The target is a PaaI family thioesterase from Clostridia.

Target sequence: MYIDEIKKRFADDLFATQSAGIVPVEAGEGYAVCRLEINQSHRNAMGGLMGGVVFTLCDFAFAIASNGLDKPYTMTLSSSISFLSQPKGKIVTARADKIKEGRHASFYEVTVTDEFDNIIARALFNGYRISGEEKQG

Starting binder: MRLDLVSAEAFVDEEGILHLRLTFRDPETGEEVVLRAFFSLSPNGPDEDQIVRVAVRRARRQLGSRLNVSEEELRRAVRRAVEDVLRELEQ

In silico complex, binder last:
């Protein structure tokens, strides 16, 4: 299964996969889905889900969607994220979708929802492919 | 592309998360589309009616006019899958 190879490829992103506990769920051409089960380590002193955790979830989904199994890395160049609500329940899911991909630049949007389908965050990611090569037709 | 509902399946994993898997297929091309959703079973998580509502809403949002199944048929299929797994947990 393609998702199993993705999990193996990104297993060493330990901040995402171990520290935060983010799980890749699905991936394909220009998209990826990741989920996170919220626990106490993700919450701030007020009990809310920390924005940094939400951003990490989005960034990880972006990394999978934009890199797949390719060797050249697309790194995050910039991101704009809006935190729209606090989640209900314990599960949040991020879906990253390609807006546009060029030889070096990539543009993705990411939406985070909770298990009641409330929109938690929306983000735009601009990436740069360090060693992209143009494919000859 | 017109997508028929082939199956709605649910199970609960070792972490207590309910997995819902909806499989759709284009009968002319054989293309399959799978939609997955995840729900906690905690008191703060969605109840059965909410799970059904979320699943249907996500299917309509992701697949839109390509769905060749009524909302009522989709709702019934999801509810049956969820009820079956919840019944198994009570035993």
């Amino acid at each position: 299964m393609y998702i199993d190879e993705i999990k193996k490829r990104f297993a060493d992103d330990l901040f995402a996969t171990q520290s935060a506990g983010i799980v890749p769920v699905e991936a394909g051409e220009g998209y990826a889905v990741c989920r996170l089960e919220i626990n106490q380590s993700h919450r701030n002193a007020m009990g809310g889900l920390m924005g940094g955790v939400v951003f990490t979830l989005c960034d990880f989904a972006f990394a999978i969607a934009s890199n797949g199994l390719d060797k050249p890395y697309t790194m995050t160049l910039s991101s704009s994220i809006s935190f729209l609500s606090q989640p209900k329940g314990k599960i949040v899911t991020a879906r990253a979708d390609k807006i546009k991909e060029g030889r070096h630049a990539s543009f993705y949007e990411v939406t985070v929802t909770d298990e009641f389908d409330n929109i938690i965050a929306r983000a735009l990611f601009n990436g740069y492919r360090i060693s992209g090569e143009e494919k000859q037709g | 592309m017109r997508l028929d509902l082939v199956s709605a399946e649910a199970f609960v994993d070792e972490e207590g998360i309910l997995h819902l898997r909806l499989t759709f297929r284009d009968p002319e091309t054989g293309e399959e589309v799978v939609l997955r959703a995840f729900f906690s079973l905690s008191p703060n998580g969605p109840d059965e009616d909410q799970i059904v509502r979320v699943a249907v809403r996500r299917a309509r949002r992701q697949l839109g006019s390509r769905l060749n199944v009524s909302e009522e048929e989709l709702r019934r299929a999801v509810r049956r899958a969820v009820e079956d797994v919840l019944r198994e947990l009570e035993q």

All structures and shifts in binding described here were predicted by computation, and none was checked by measurement.

## Design 1

When the binder underwent S40->A and V54->T, its complex with the target was predicted to form far less readily, and no reliable pose emerged. Loop residue S40 had rested against the target's K90 and I91 and hydrogen-bonded to its E115, while V54, in helix 1, lay against the target's F116 and D117. Alanine removes a hydroxyl and threonine makes a greasy contact more polar, so either could have been responsible.

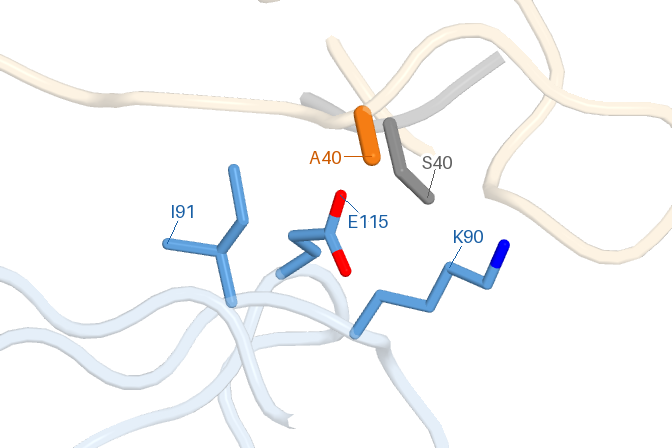
S40->A beside the target's K90, I91 and E115, with the old side chain gray, the new one orange and target residues blue. In every panel, a dashed line is a polar contact in that particular model; the text counts only contacts that most of the models share.

## Design 2

The binder bearing I17->D and V54->A was predicted to badly underperform the running best, still the starting design. I17, on strand 2, had made a hydrophobic contact with the target's I91. Aspartate put a charge there while alanine shortened the side chain facing the target's F116, and the complex could not be modelled with confidence.

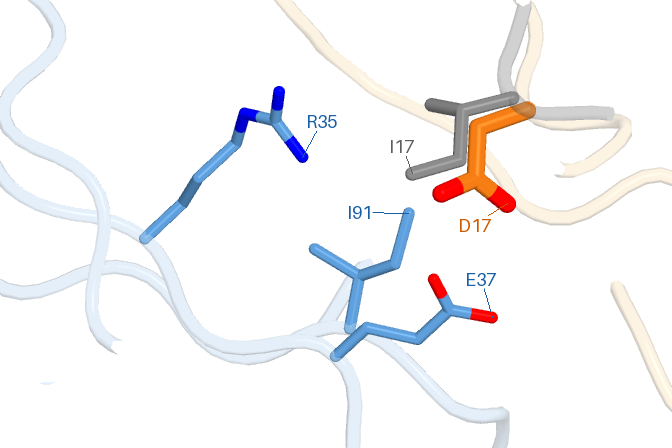
I17->D, overlaid on the earlier pose, near the target's R35, E37 and I91.

## Design 3

As for I17->D alone, the binder ended up binding far worse in the prediction, again without a trustworthy pose. This change was therefore damaging enough without V54->A. A carboxylate probably makes a poor neighbor for the target's nonpolar I91 and acidic E37.

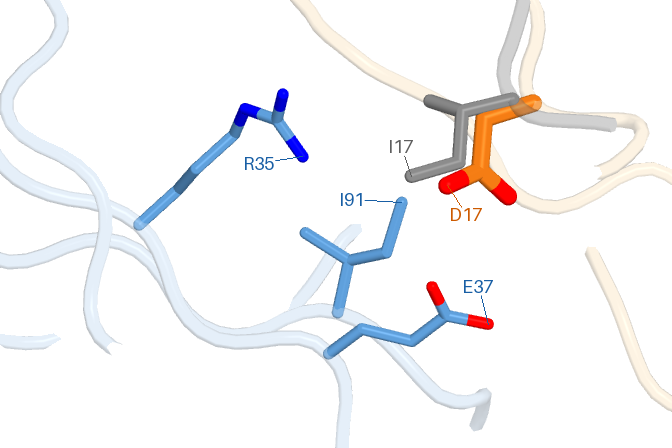
I17->D on the earlier pose, with the target's R35, E37 and I91.

## Design 4

With F39->I and N44->Y, the complex was expected to form much less readily. F39, on strand 3, had only grazed the target's I91 and E115, and loop residue N44 its G89 and F116. Such light contacts don't explain why no dependable pose was found.

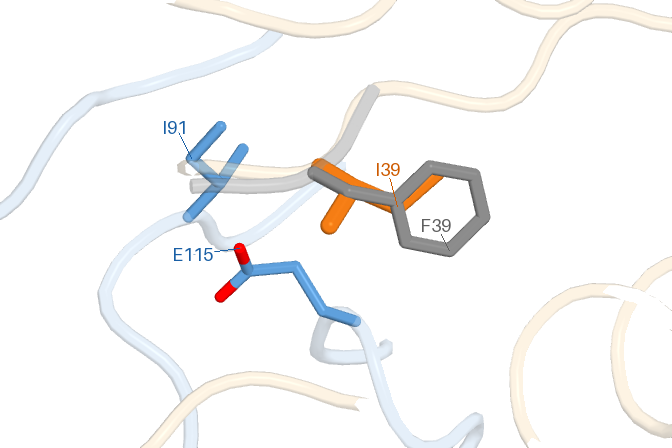
F39->I near the target's I91 and E115.

## Design 5

The binder bearing F38->Y and E72->A outperformed the running best in the prediction and replaced it. On strand 3, Y38 kept phenylalanine's contacts with the target's V25 and R35 but lost the one with I91. Position 72, in helix 2, had no lasting target contact either way. Tyrosine's hydroxyl may suit this partly polar patch, but the contacts don't explain the gain or show which change produced it.

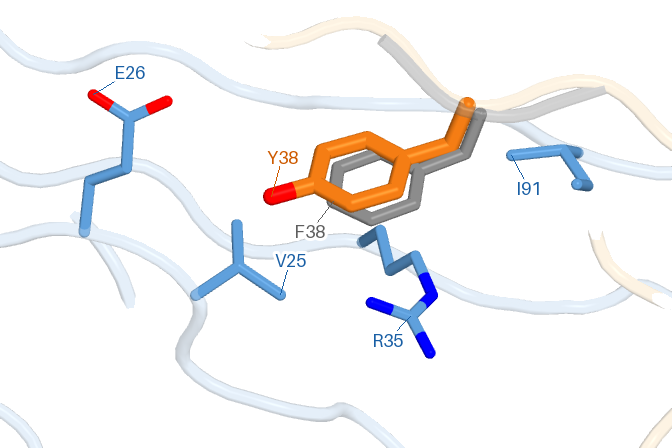
F38->Y among the target's V25, E26, R35 and I91.

## Design 6

As for R58->A, predicted binding ended up far worse. From helix 1, R58 had formed a salt bridge with the target's D117 and a hydrogen bond to the backbone of its D114. Alanine only brushed D117, which suggests that a side chain needs more reach to engage this acidic loop.

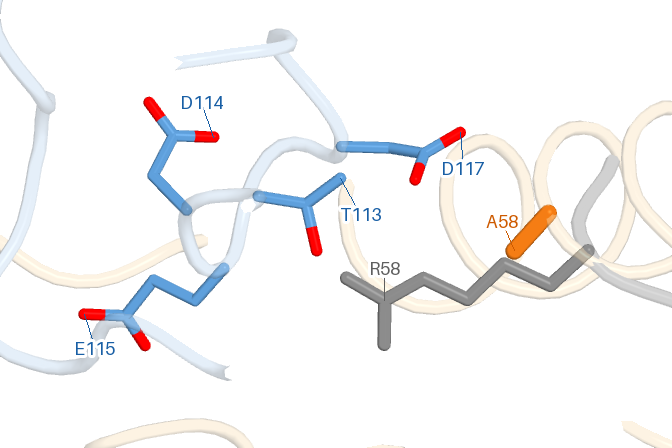
R58->A facing the target's T113, D114, E115 and D117.

## Design 7

When the binder took on G45->W and P46->D, the complex was predicted to form far less readily, with no credible pose. In the binder's loop, P46 had nestled against the target's E115 and F116, which G45 only skimmed. Tryptophan may have crowded the loop, or aspartate may have been repelled by E115.

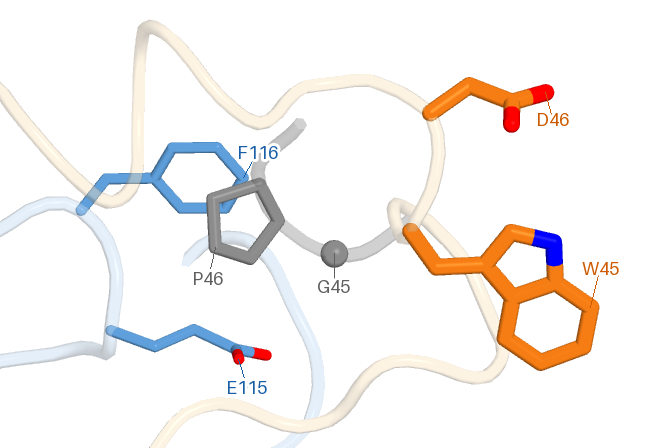
G45->W and P46->D, overlaid on the earlier pose, beside the target's E115 and F116.

## Design 8

The binder bearing Q62->E was predicted to outperform the running best, and the change was kept. Q62, in helix 1, had faintly contacted the target's R95, whereas glutamate had no steady partner. The binder's R58 also lost its salt bridge and hydrogen bond, though it still lay against the target's D117. The contacts don't account for the improvement, but those two bonds were apparently dispensable.

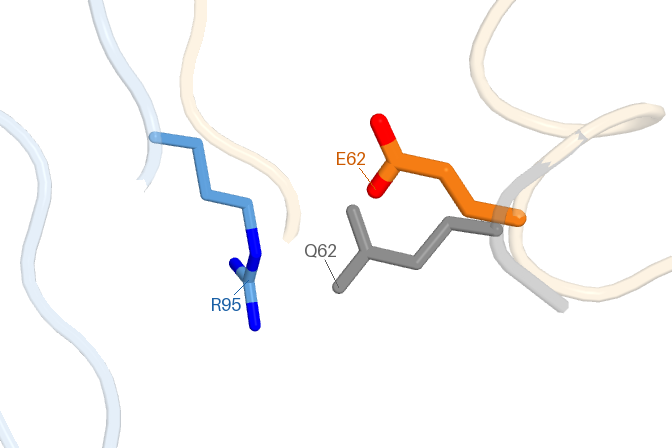
Q62->E near the target's R95.

## Design 9

As for Y38->M with F39->Q, the binder ended up with much weaker predicted binding. M38 stayed on the target's V25 but traded R35 for T93, and Q39 gained a hydrogen bond to the backbone of the target's E115. Elsewhere, the binder's I17 reached R35 and R58 regained its salt bridge, while S40 left I91. The added bonds did not compensate, perhaps because one or both aromatic rings mattered more.

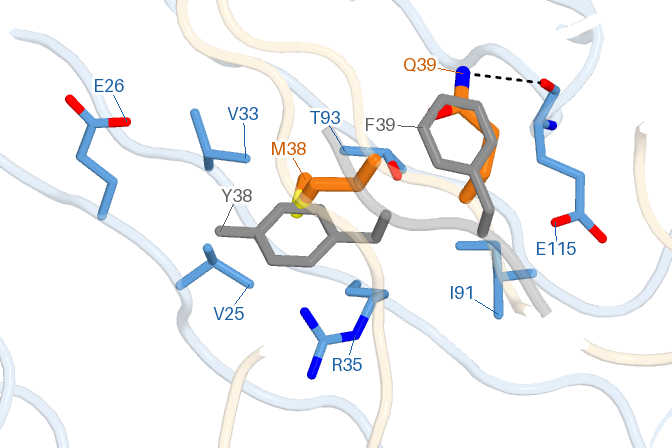
Y38->M and F39->Q with the target's V25, E26, V33, R35, I91, T93 and E115.

## Design 10

With R57->E and R58->Y, the complex was computed to form far less readily, and its pose was uncertain. Both helix 1 arginines had met the target's D117, R57 through a salt bridge. Removing two positive charges and adding a negative one probably turned attraction into repulsion, though the two changes can't be separated.

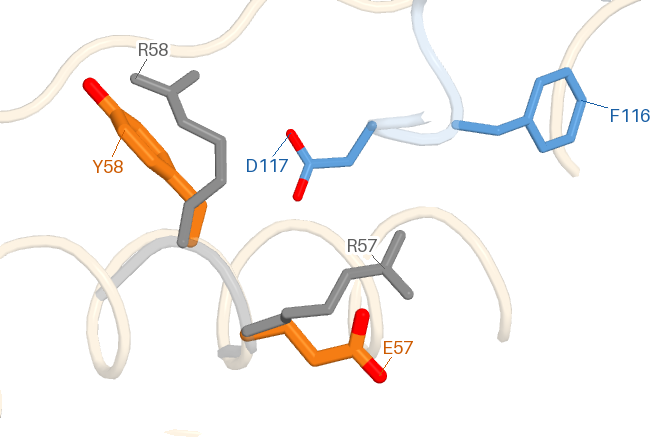
R57->E and R58->Y, overlaid on the earlier pose, by the target's F116 and D117.

## Design 11

The binder bearing N44->E and D47->N was predicted to beat the running best and took its place. Where N44 had hardly reached the target, E44 settled against its K90. The binder's S40 also picked up contact with K90 as S42 lost it, and loop position 47 stayed out of steady contact. Glutamate plausibly suits a neighboring lysine, but no salt bridge appeared, and removing the charge at 47 may also have helped.

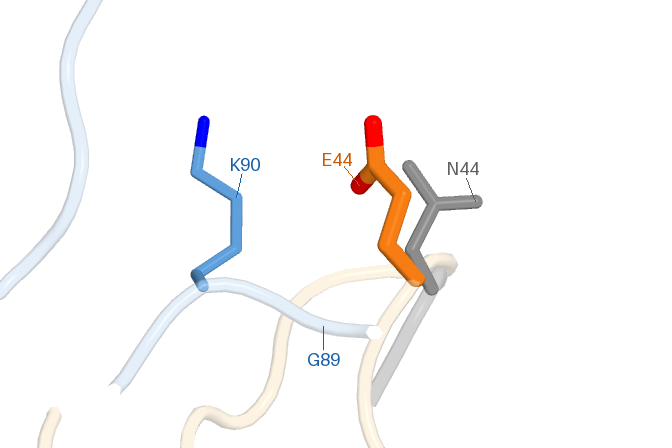
N44->E beside the target's G89 and K90.

## Design 12

As for E15->Y and V54->L, the binder ended up binding worse in the model. Y15, in a loop, just brushed the target's E37, and L54 kept valine's contacts with the target's F116 and D117. The binder's R58 gained a salt bridge and a hydrogen bond, but Q50 came off F116. The larger leucine may have shifted helix 1, although tyrosine could share the blame.

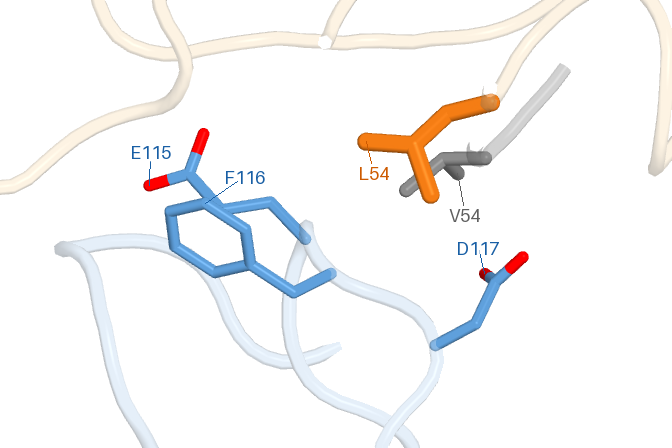
V54->L against the target's E115, F116 and D117.

## Design 13

When the binder underwent E44->L and Q50->N, the complex was predicted to form much less readily, and no convincing pose was found. Leucine removed the negative charge beside the target's K90. Asparagine, one carbon shorter than glutamine, may have fallen short of the target's F116, which Q50 had reached from helix 1.

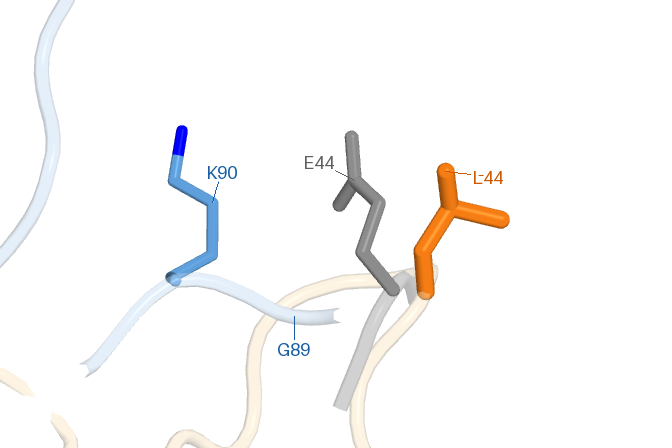
E44->L, overlaid on the earlier pose, near the target's G89 and K90.

## Design 14

The binder bearing S40->R and G45->W was predicted to fall far below the running best, with no reliable pose. Arginine replaced the small serine that bonded to the target's E115 and put a long, positive side chain near its K90. Crowding is plausible, but G45->W had also been part of the large drop in design 7, so arginine can't be singled out.

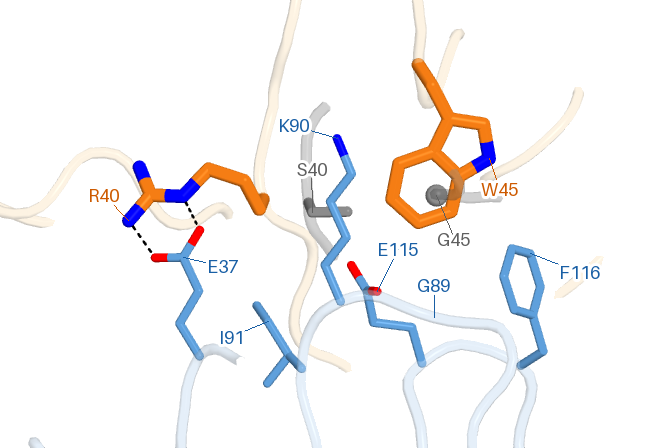
S40->R and G45->W with the target's E37, G89, K90, I91, E115 and F116.

## Design 15

As for S42->F, predicted binding ended up far weaker. Like serine, phenylalanine only grazed the target's K90, but its loop neighbors changed. S40 lost a hydrogen bond to the target's E115, P46 lost contact with that same residue, and E44 exchanged its packing against K90 for a backbone hydrogen bond. The bulky ring seems to have disturbed the whole loop.

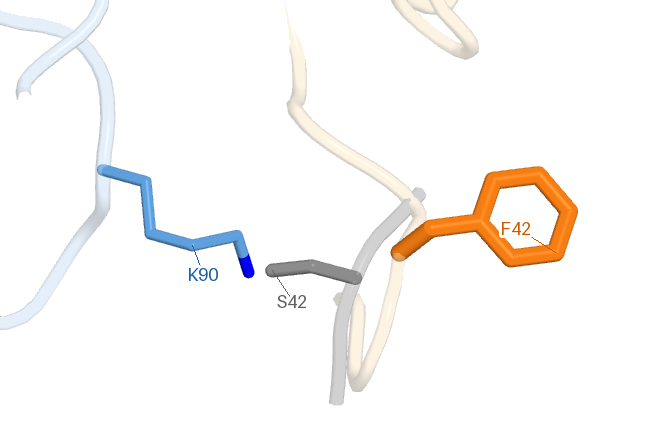
S42->F next to the target's K90.

## Design 16

With E44->D and Q50->R, the complex was expected to form less readily. D44 still lay against the target's K90, now joined by the binder's S42, and R50 still lay against the target's F116. The shorter acid or the added positive charge may have fitted less well, but the contacts don't reveal why.

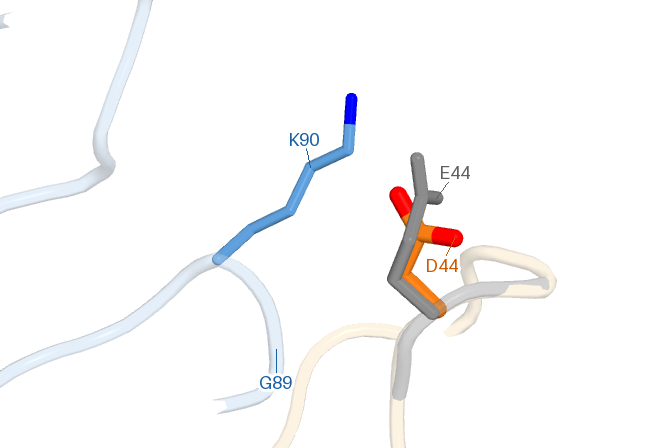
E44->D beside the target's G89 and K90.

## Design 17

The binder bearing L63->G was predicted to perform much like the running best, and the change was not kept. Neither residue at this helix 1 position made lasting contact with the target, which probably explains the indifference.

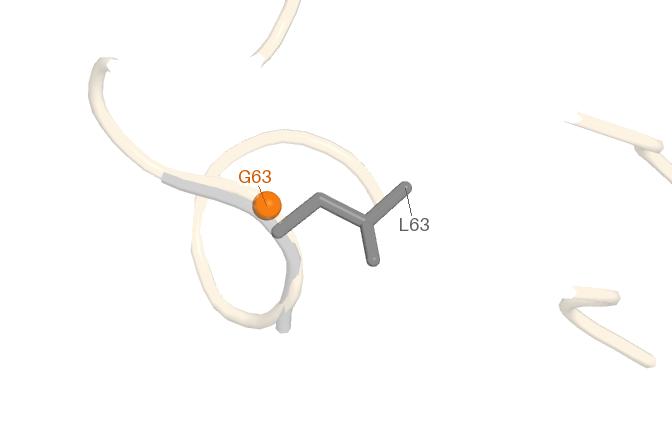
L63->G, with no target residue close enough to draw.

## Design 18

As for D13->F and R57->I, the binder ended up with poorer predicted binding. On strand 1, D13 lost its salt bridge to the target's R35, although the binder's E14 took over. R57 had made a salt bridge with the target's D117 and a hydrogen bond to the backbone of its F116, while isoleucine scarcely reached D117. That unreplaced loss is the likelier cause, though neither change was tried alone.

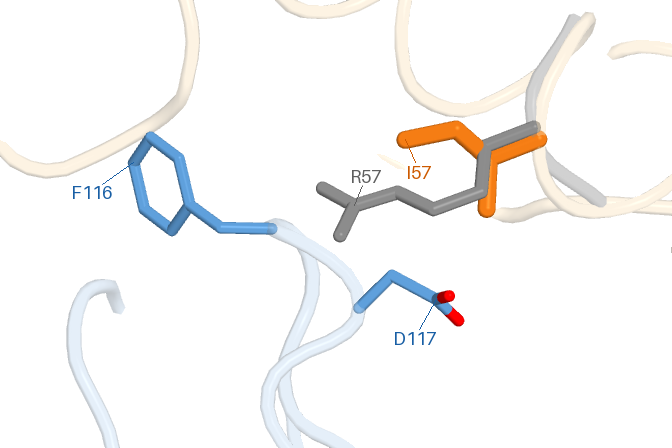
R57->I near the target's F116 and D117.

## What this target wants

The best binder overall was design 11, carrying F38->Y, N44->E, D47->N, Q62->E and E72->A. It had a confidently modelled interface and was predicted to bind far better than the start.

Final binder: MRLDLVSAEAFVDEEGILHLRLTFRDPETGEEVVLRAYFSLSPEGPNEDQIVRVAVRRARRELGSRLNVSEAELRRAVRRAVEDVLRELEQ

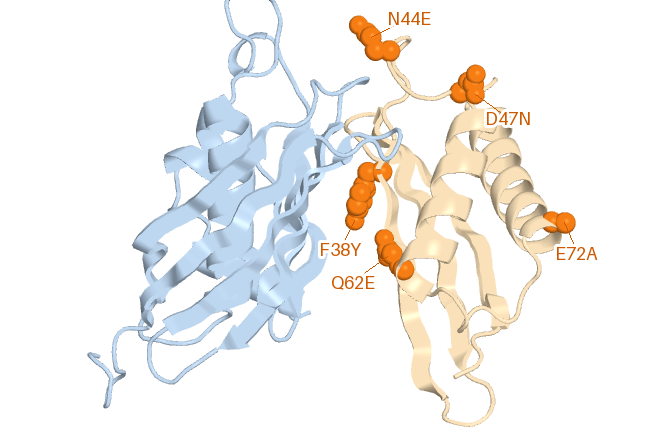
The final complex, with the target pale blue, the binder pale orange and side chains that differ from the start as orange spheres.

On the binder's strands, the predictions favor a hydrophobic residue at 17 against the target's I91 and an aromatic one at 38 over its V25 and R35. Beside them, the binder's D13 and R36 formed salt bridges with the target's R35 and E26, respectively.

In the binder's loop, they favor small residues at 40, 42 and 45, with S40 hydrogen-bonding to the target's E115, E44 against its K90 and P46 against its E115 and F116. In helix 1, they favor Q50 and a compact V54 on the target's F116, and arginines at 57, 58 and 61 around its D117.

The clearest things to avoid, each predicted to be costly alone, are aspartate at binder position 17, a bulky ring at 42 and shortening R58 to alanine. Most other preferences rest on paired changes or modelled contacts and are less certain. Extra bonds are not enough either, since several designs gained one and still had weaker predicted binding.